The target is cobyrinic acid a,c-diamide synthase from Gammaproteobacteria.

Target sequence: MIIALASNKGGVGKTTLAINLAGRFAQTGSTVLIDADPQRSSSHWATLQDADALVRVEPLSDRSAVRQLCQQHSHVIFDCPPSIDHPDSRLAVSEAEVVLIPVLPSPLDLWATLAVSDTLAGDQVPIRIVLNQVESRTRLSKDAEEILDQLQLQAFNTRIHRRVAYRNAILDGLTVDQIGRPGREAASEIEALFHEIQS

Starting nanobody, numbered sequentially: DVQLVESGGGLVQPGGSLRLSCAASGDISRIISNGWYRQAPGKQRELVATIFRSGGTEYADSVKGRFTISRDNAKNTVYLQMNSLRPEDTAVYYCNAYKRYSKRGETDYWGQGTLVTVSS

Here is the predicted structure of the unmutated complex.
Amino acid sequence: MIIALASNKGGVGKTTLAINLAGRFAQTGSTVLIDADPQRSSSHWATLQDADALVRVEPLSDRSAVRQLCQQHSHVIFDCPPSIDHPDSRLAVSEAEVVLIPVLPSPLDLWATLAVSDTLAGDQVPIRIVLNQVESRTRLSKDAEEILDQLQLQAFNTRIHRRVAYRNAILDGLTVDQIGRPGREAASEIEALFHEIQS
Amino acid sequence: DVQLVESGGGLVQPGGSLRLSCAASGDISRIISNGWYRQAPGKQRELVATIFRSGGTEYADSVKGRFTISRDNAKNTVYLQMNSLRPEDTAVYYCNAYKRYSKRGETDYWGQGTLVTVSS
């Protein structure tokens, strides 16, 4: 499966989501995470992994190298730059079977997502929204819910919550399903998203 | 095959402090995290605090600001500093080590527990 994680701003948890999805896909087949983010956060994470690591991380170099990785691996996940118009984002979208857009659960962030969805419409690739950094025990505002309705079921039902487990796993070169009981709830929502992506 | 031995439990008055220790021995390579759990009578075992290989920590809401987990790698020992103790902190405290894919397939190791009683 070829997946691009894309956004129009930083701080939406894109890299954390890319890493944890890559870890889950790697349990089903060879998986590469292509790091196109200028901060190189997933590449740094990869240097912390143990020698028996399941997730390979490669920098985005050029179209030919990208196509070779897509042919060599069962699963490819792009961690795109925080601008959908960036050439590397456009390259990733052109190769992807689905584009995931992590979005903070606020009205302003959701409104910005409508514009991103329109921008990508010409590529004919399915676009799906992942609500990310959702607070447990906090309801979405009426405005946020109305904007989600305008997105006409483009959003996944799975919501990814703000959890300390994501940060602690990343700091150890791990995914949330590799940290045992403290990561159980986080791993469960990644598992749900993994299945929803493929349905 | 990790062995964990807790110590430092006992009787303390409300508002008091205790420091629990967990000494680890055996094959301690590839430990991902250490934790403290507690089990009050008639209740399920619950997570109290975790310290990760990188030094990151996580606490149950009920103990945040009062308890501190720490680790001394030279002594292979994990500590739980418990301050401002309350009667509801009364439980058997278990230390835990989580190890990713040991040769025996075991992932969680537990001590036998140490009793903490908080009462006047």
């Amino acid at each position: 499966m070829i997946i691009a994680l894309a956004s129009n701003k930083g701080g939406v948890g894109k890299t954390t989501l890319a890493i944890n999805l890559a870890g889950r896909f790697a349990q089903t087949g060879s998986t590469v995470l292509i790091d196109a983010d200028p901060q190189r956060s997933s590449s740094h994470w990869a240097t912390l992994q143990d020698a028996d690591a399941l997730v390979r991380v490669e920098p985005l170099s050029d179209r030919s190298a990208v196509r070779q990785l897509c042919q060599q691996h069962s699963h490819v996940i792009f961690d795109c730059p925080p601008s959908i118009d960036h050439p590397d984002s456009r390259l990733a979208v052109s190769e992807a079977e689905v584009v995931l857009i992590p979005v903070l659960p606020s009205p302003l962030d959701l409104w910005a997502t409508l514009a991103v969805s329109d921008t990508l419409a010409g590529d004919q690739v399915p676009i799906r929204i992942v609500l990310n950094q959702v607070e447990s025990r906090t309801r979405l505002s009426k405005d946020a819910e109305e904007i989600l309705d305008q997105l006409q079921l483009q959003a996944f039902n799975t919501r990814i919550h703000r959890r300390v487990a994501y940060r602690n796993a990343i700091l150890d070169g791990l995914t949330v399903d590799q940290i045992g009981r403290p990561g159980r709830e986080a791993a469960s929502e990644i598992e749900a998203l993994f299945h929803e992506i493929q349905s | 095959d990790v062995q964990l031995v807790e110590s430092g439990g006992g009787l303390v008055q409300p508002g008091g402090s205790l420091r629990l220790s967990c000494a680890a021995s055996g094959d301690i390579s590839r430990i991902i995290s250490n934790g403290w759990y507690r089990q009050a009578p008639g209740k399920q075992r619950e997570l109290v605090a975790t310290i990760f290989r990188s030094g990151g920590t996580e606490y149950a809401d009920s103990v945040k600001g009062r308890f501190t987990i720490s680790r001394d790698n030279a002594k292979n020992t994990v500590y739980l500093q418990m301050n401002s103790l309350r009667p509801e902190d009364t439980a058997v405290y278990y230390c835990n080590a989580y190890k990713r894919y040991s040769k025996r397939g075991e992932t969680d190791y537990w001590g036998q527990g140490t009793l903490v009683t908080v009462s006047s």

All structures and binding effects here are computed, so treat them as plausible estimates rather than measurements.

## Mutant 1: F52R

Q: The binder's F52, in CDR2, rests against target N168, I179 and P182. How does predicted binding shift with F52R, if at all?

A: It shifts sharply downward, and no reliable pose emerges. A charged side chain probably suits this largely nonpolar patch poorly. The starting design remains the incumbent, the best so far.

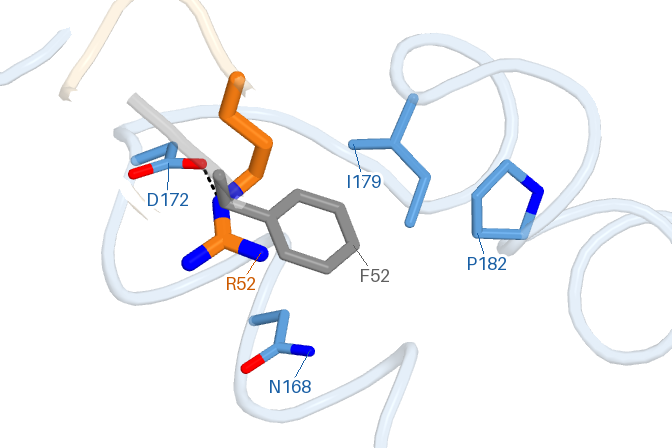
F52R beside target N168, D172, I179 and P182, with the old side chain gray, the new one orange and target residues blue. These views use one predicted model apiece and draw its polar contacts as dashes; a bond that most other predictions lack is treated as absent in the text.

## Mutant 2: F52T/S54W

Q: Near F52, the binder's S54 touches target L171 and hydrogen-bonds through its backbone to D172. If you tried F52T/S54W, what would you anticipate?

A: A large predicted decline, with no trustworthy placement. Losing the ring or crowding position 54 could be responsible, but the effects cannot be separated.

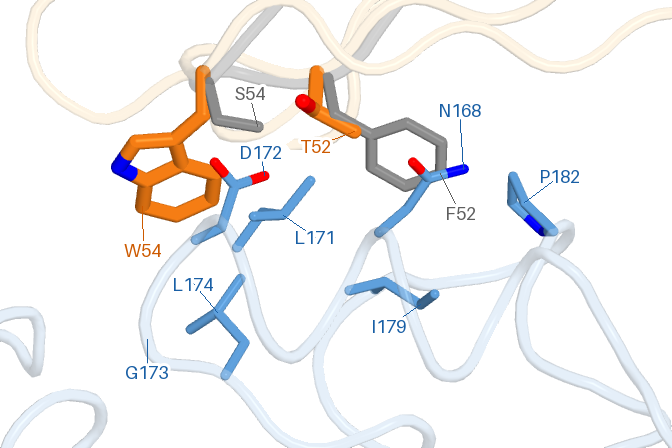
F52T/S54W overlaid on the incumbent's pose, near target N168, L171, D172, I179 and P182.

## Mutant 3: E58D

Q: The binder's E58, in CDR2, contacts target V164. Is E58D predicted to bind more strongly or more weakly than the incumbent?

A: More strongly, and it becomes the incumbent. D58 keeps both the charge and the V164 contact. A shorter side chain may fit more easily, though the contacts do not explain the gain.

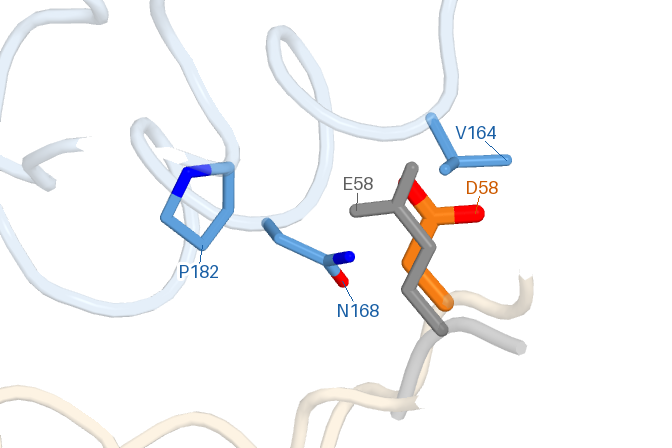
E58D with target V164, N168 and P182.

## Mutant 4: R30G/E106Y

Q: The binder's R30, in CDR1, forms a salt bridge with target D50, while its E106, in CDR3, has no lasting contact. How does modelled binding move with R30G/E106Y?

A: Upward, and both replacements carry forward. G30 gives up the bridge, while Y106 lies against target Q178 and hydrogen-bonds to it. Binder K103 gains target L54, and binder I32 loses target I179. Tyrosine's ring and hydroxyl plausibly help, but neither replacement is tested alone.

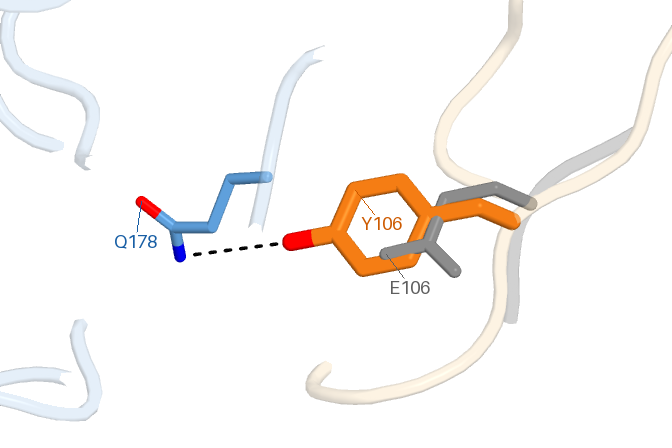
E106Y with target Q178.

## Mutant 5: S54V

Q: The binder's S54 now hydrogen-bonds to target D172 through both backbone and side chain. What would you expect from S54V?

A: A steep predicted decline, without a dependable pose, so serine stays. Valine lacks the hydroxyl, and its nonpolar branch close to the backbone may disturb the loop's approach to D172.

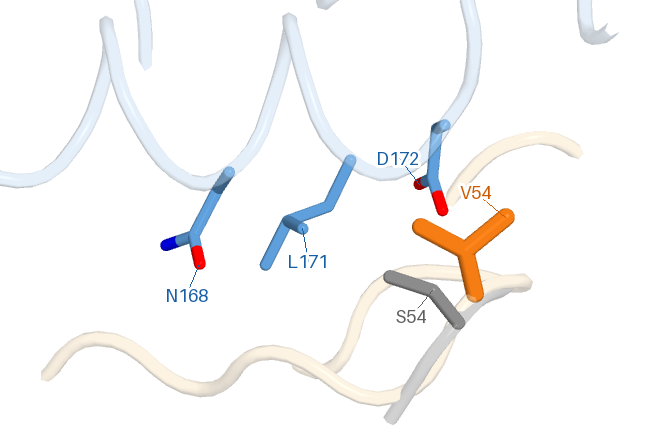
S54V overlaid on the incumbent's pose, near target N168, L171 and D172.

## Mutant 6: R104Y

Q: The binder's R104, in CDR3, leans on target L54. Is R104Y a stronger or weaker binder in the prediction?

A: Stronger, making it the incumbent. Y104 keeps that contact, and an aromatic ring probably suits leucine better than a charged group does. Binder R100 also trades its salt bridge with target D52 for a hydrogen bond to that residue's backbone.

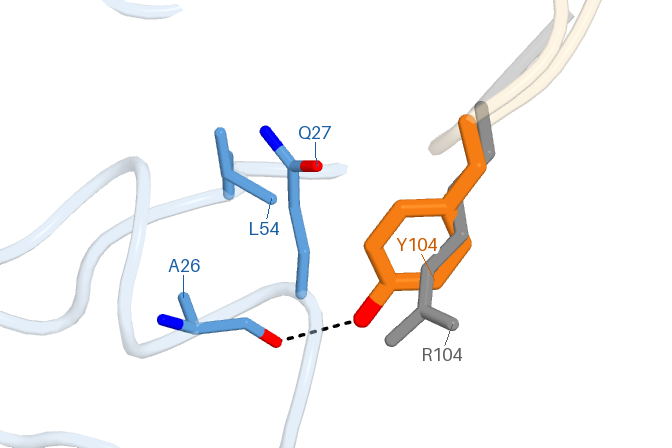
R104Y with target A26, Q27 and L54.

## Mutant 7: I32V

Q: The binder's I32, in CDR1, touches target L174. Does I32V shift computed binding?

A: It shifts downward, so isoleucine stays. V32 meets target I179 instead, while binder R100 touches target D50 and regains its bridge to D52. Valine may be too short to reach L174.

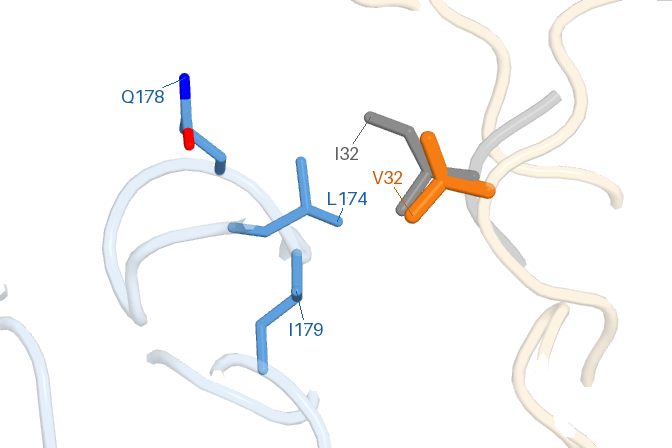
I32V with target L174, Q178 and I179.

## Mutant 8: D58S

Q: The binder's D58 sits against target V164. What outcome would you anticipate for D58S?

A: Essentially no predicted change, and the incumbent keeps D58. Serine only grazes target V164, N168 and P182, suggesting that neither negative charge nor close packing is essential here.

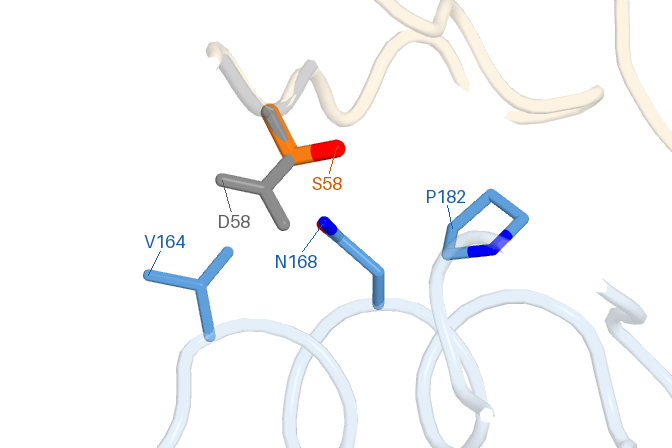
D58S with target V164, N168 and P182.

## Mutant 9: F52N

Q: The binder's F52 still covers target N168, I179 and P182. Should F52N bind more strongly or more weakly than the incumbent?

A: More weakly, by prediction, so F52 stays. N52 hydrogen-bonds to target D172 and the N168 backbone but abandons I179 and P182. Binder S54 picks up target L171, and binder R100 returns from a backbone bond to a salt bridge with target D52. The added polar bonds apparently cannot make up for the ring's nonpolar contact.

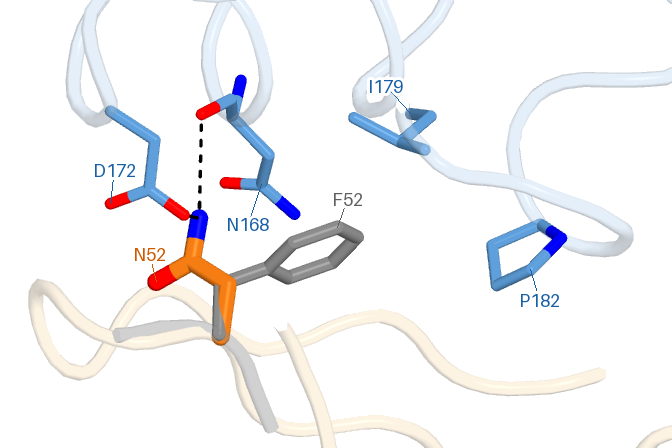
F52N with target N168, D172, I179 and P182.

## Mutant 10: K103G

Q: The binder's K103, in CDR3, lies along target D52. Which way, if any, does predicted binding move with K103G?

A: Far downward, and lysine is kept. G103 makes backbone hydrogen bonds to target D52 and Q178. Although other contacts appear, binder T57, R100 and Y106 lose their hydrogen bonds to target N168, D52 and Q178, respectively. Glycine removes a positive charge beside an acidic loop and probably loosens CDR3.

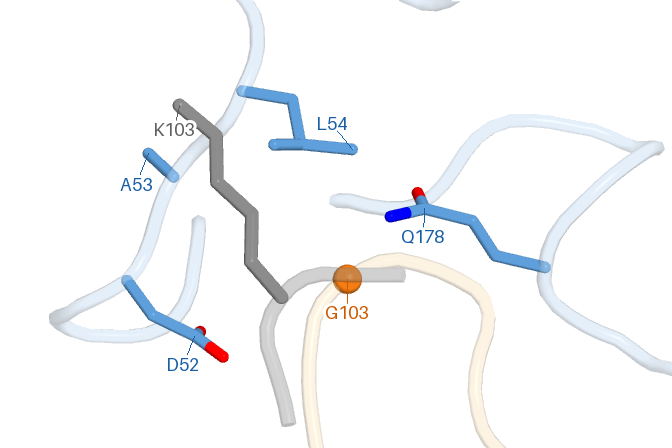
K103G with target D52, A53, L54 and Q178.

## Mutant 11: F52K

Q: If you tried F52K, putting lysine where the binder's ring meets target N168, I179 and P182, what would you expect?

A: A large predicted decline, with no convincing pose. The incumbent stands. Like arginine, lysine probably brings a poorly tolerated charge to a patch that prefers a broad nonpolar face.

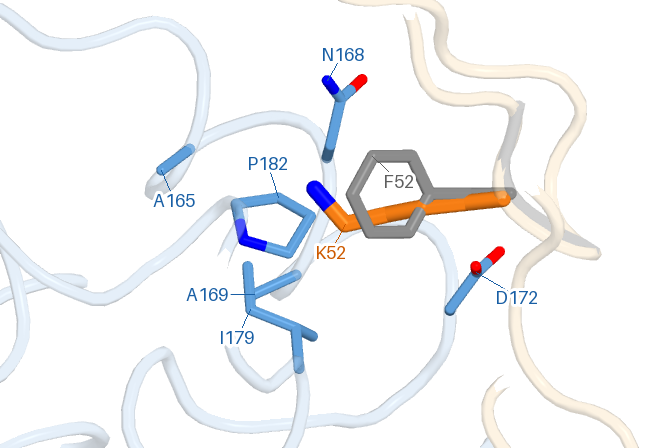
F52K overlaid on the incumbent's pose, near target N168, D172, I179 and P182.

## Mutant 12: G105R

Q: The binder's G105, in CDR3, makes no persistent target contact. Is G105R predicted to be stronger or weaker than the incumbent?

A: Stronger, and it takes over. R105 makes no persistent contact either, but binder R100 gains contact with target D50 and a hydrogen bond to the A51 backbone, while binder K103 forms a salt bridge with target D52. The effect seems indirect, perhaps through a stiffer CDR3 or more positive charge facing the acidic loop.

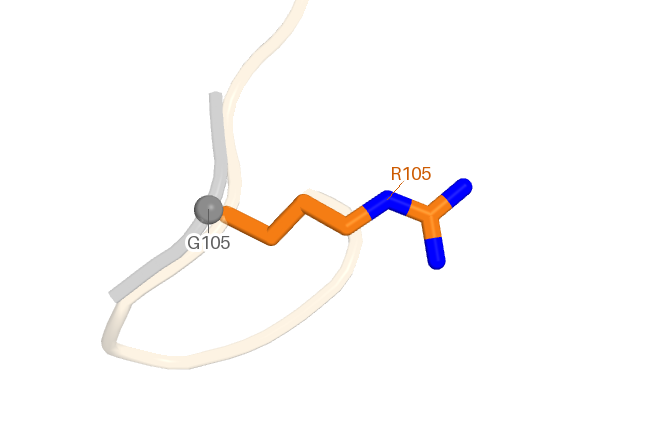
G105R, with no target residue near enough to be drawn.

## Mutant 13: Y98E

Q: The binder's Y98, in CDR3, rests on target I179 and G180. How does modelled binding respond to Y98E?

A: It drops sharply, so tyrosine stays. E98 touches target G180, R181 and P182 but leaves I179, and forms no salt bridge with R181. Among other rearrangements, binder I32 moves from target L174 to I179, and binder R53 loses its bridge to target D50. A carboxylate is probably a poor substitute for a ring over this surface.

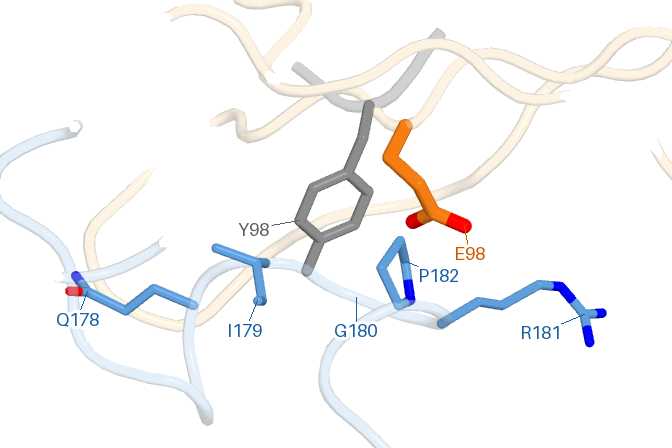
Y98E with target Q178, I179, G180, R181 and P182.

## Mutant 14: S54R

Q: The binder's S54 holds target D172 with backbone and side-chain hydrogen bonds. What would you anticipate from S54R?

A: About the same predicted binding, and the incumbent keeps serine. R54 preserves the backbone bond and lies against D172. The hydroxyl therefore seems dispensable, and valine's difficulty may come from its branching or nonpolar character.

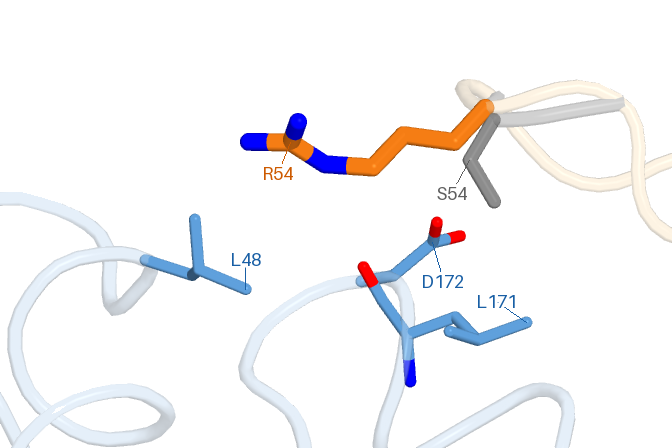
S54R with target L48, L171 and D172.

## Mutant 15: I32K

Q: The binder's I32 contacts target L174. Is I32K a stronger or weaker binder in the prediction?

A: Much weaker, so the incumbent stands. K32 leaves L174 for a salt bridge with target D50. Despite gains elsewhere, binder R100 and K103 lose their hydrogen bond and salt bridge, respectively, to target D52. Lysine probably sacrifices a useful nonpolar contact while disturbing CDR3's hold on the acidic loop.

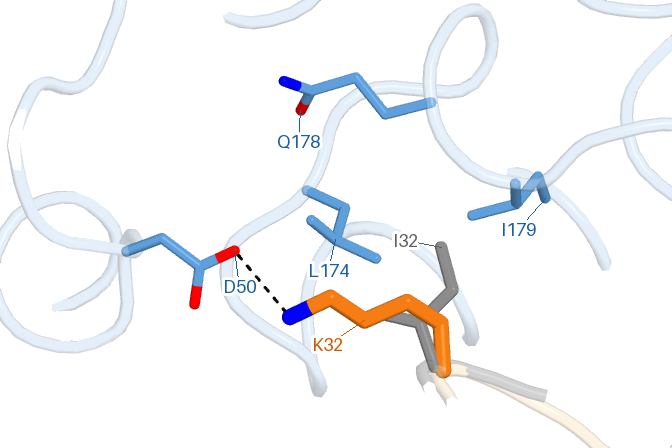
I32K with target D50, L174, Q178 and I179.

## What this target wants

The best design is mutant 12, carrying R30G/E58D/R104Y/G105R/E106Y. It is predicted to bind far better than the start, with a confidently modelled interface.

Final sequence: DVQLVESGGGLVQPGGSLRLSCAASGDISGIISNGWYRQAPGKQRELVATIFRSGGTDYADSVKGRFTISRDNAKNTVYLQMNSLRPEDTAVYYCNAYKRYSKYRYTDYWGQGTLVTVSS

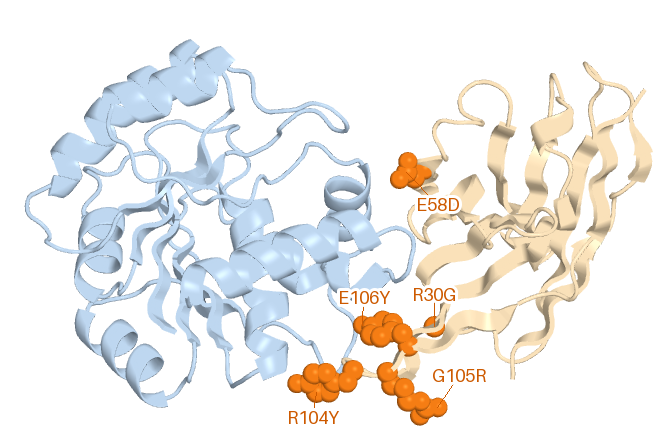
The final complex, with the target pale blue, the binder pale orange and side chains that differ from the start as orange spheres.

The predictions favor aromatic rings at binder positions 52 and 98 over the target's I179–P182 stretch, and isoleucine at 32 against target L174. They also favor tyrosine at 104 beside target L54, and possibly at 106 beside target Q178.

The target's acidic D50–D52 loop is best met by positive side chains. Binder R53, R100 and K103 supply these, though only K103 is tested directly, and R105 appears to help indirectly.

Binder position 54 accepts serine or arginine, both keeping the backbone bond to target D172. At 58, aspartate and serine fare alike, and aspartate outperforms glutamate. The untested framework residues Y37, L47 and D61 add contacts with target R181, P182 and R137, respectively.

The predictions argue against charged or small polar residues at binder position 52, glutamate at 98, valine or lysine at 32, valine at 54 and glycine at 103. Above all, they favor keeping the nonpolar contacts at 32, 52 and 98, even when a replacement offers a new hydrogen bond or salt bridge.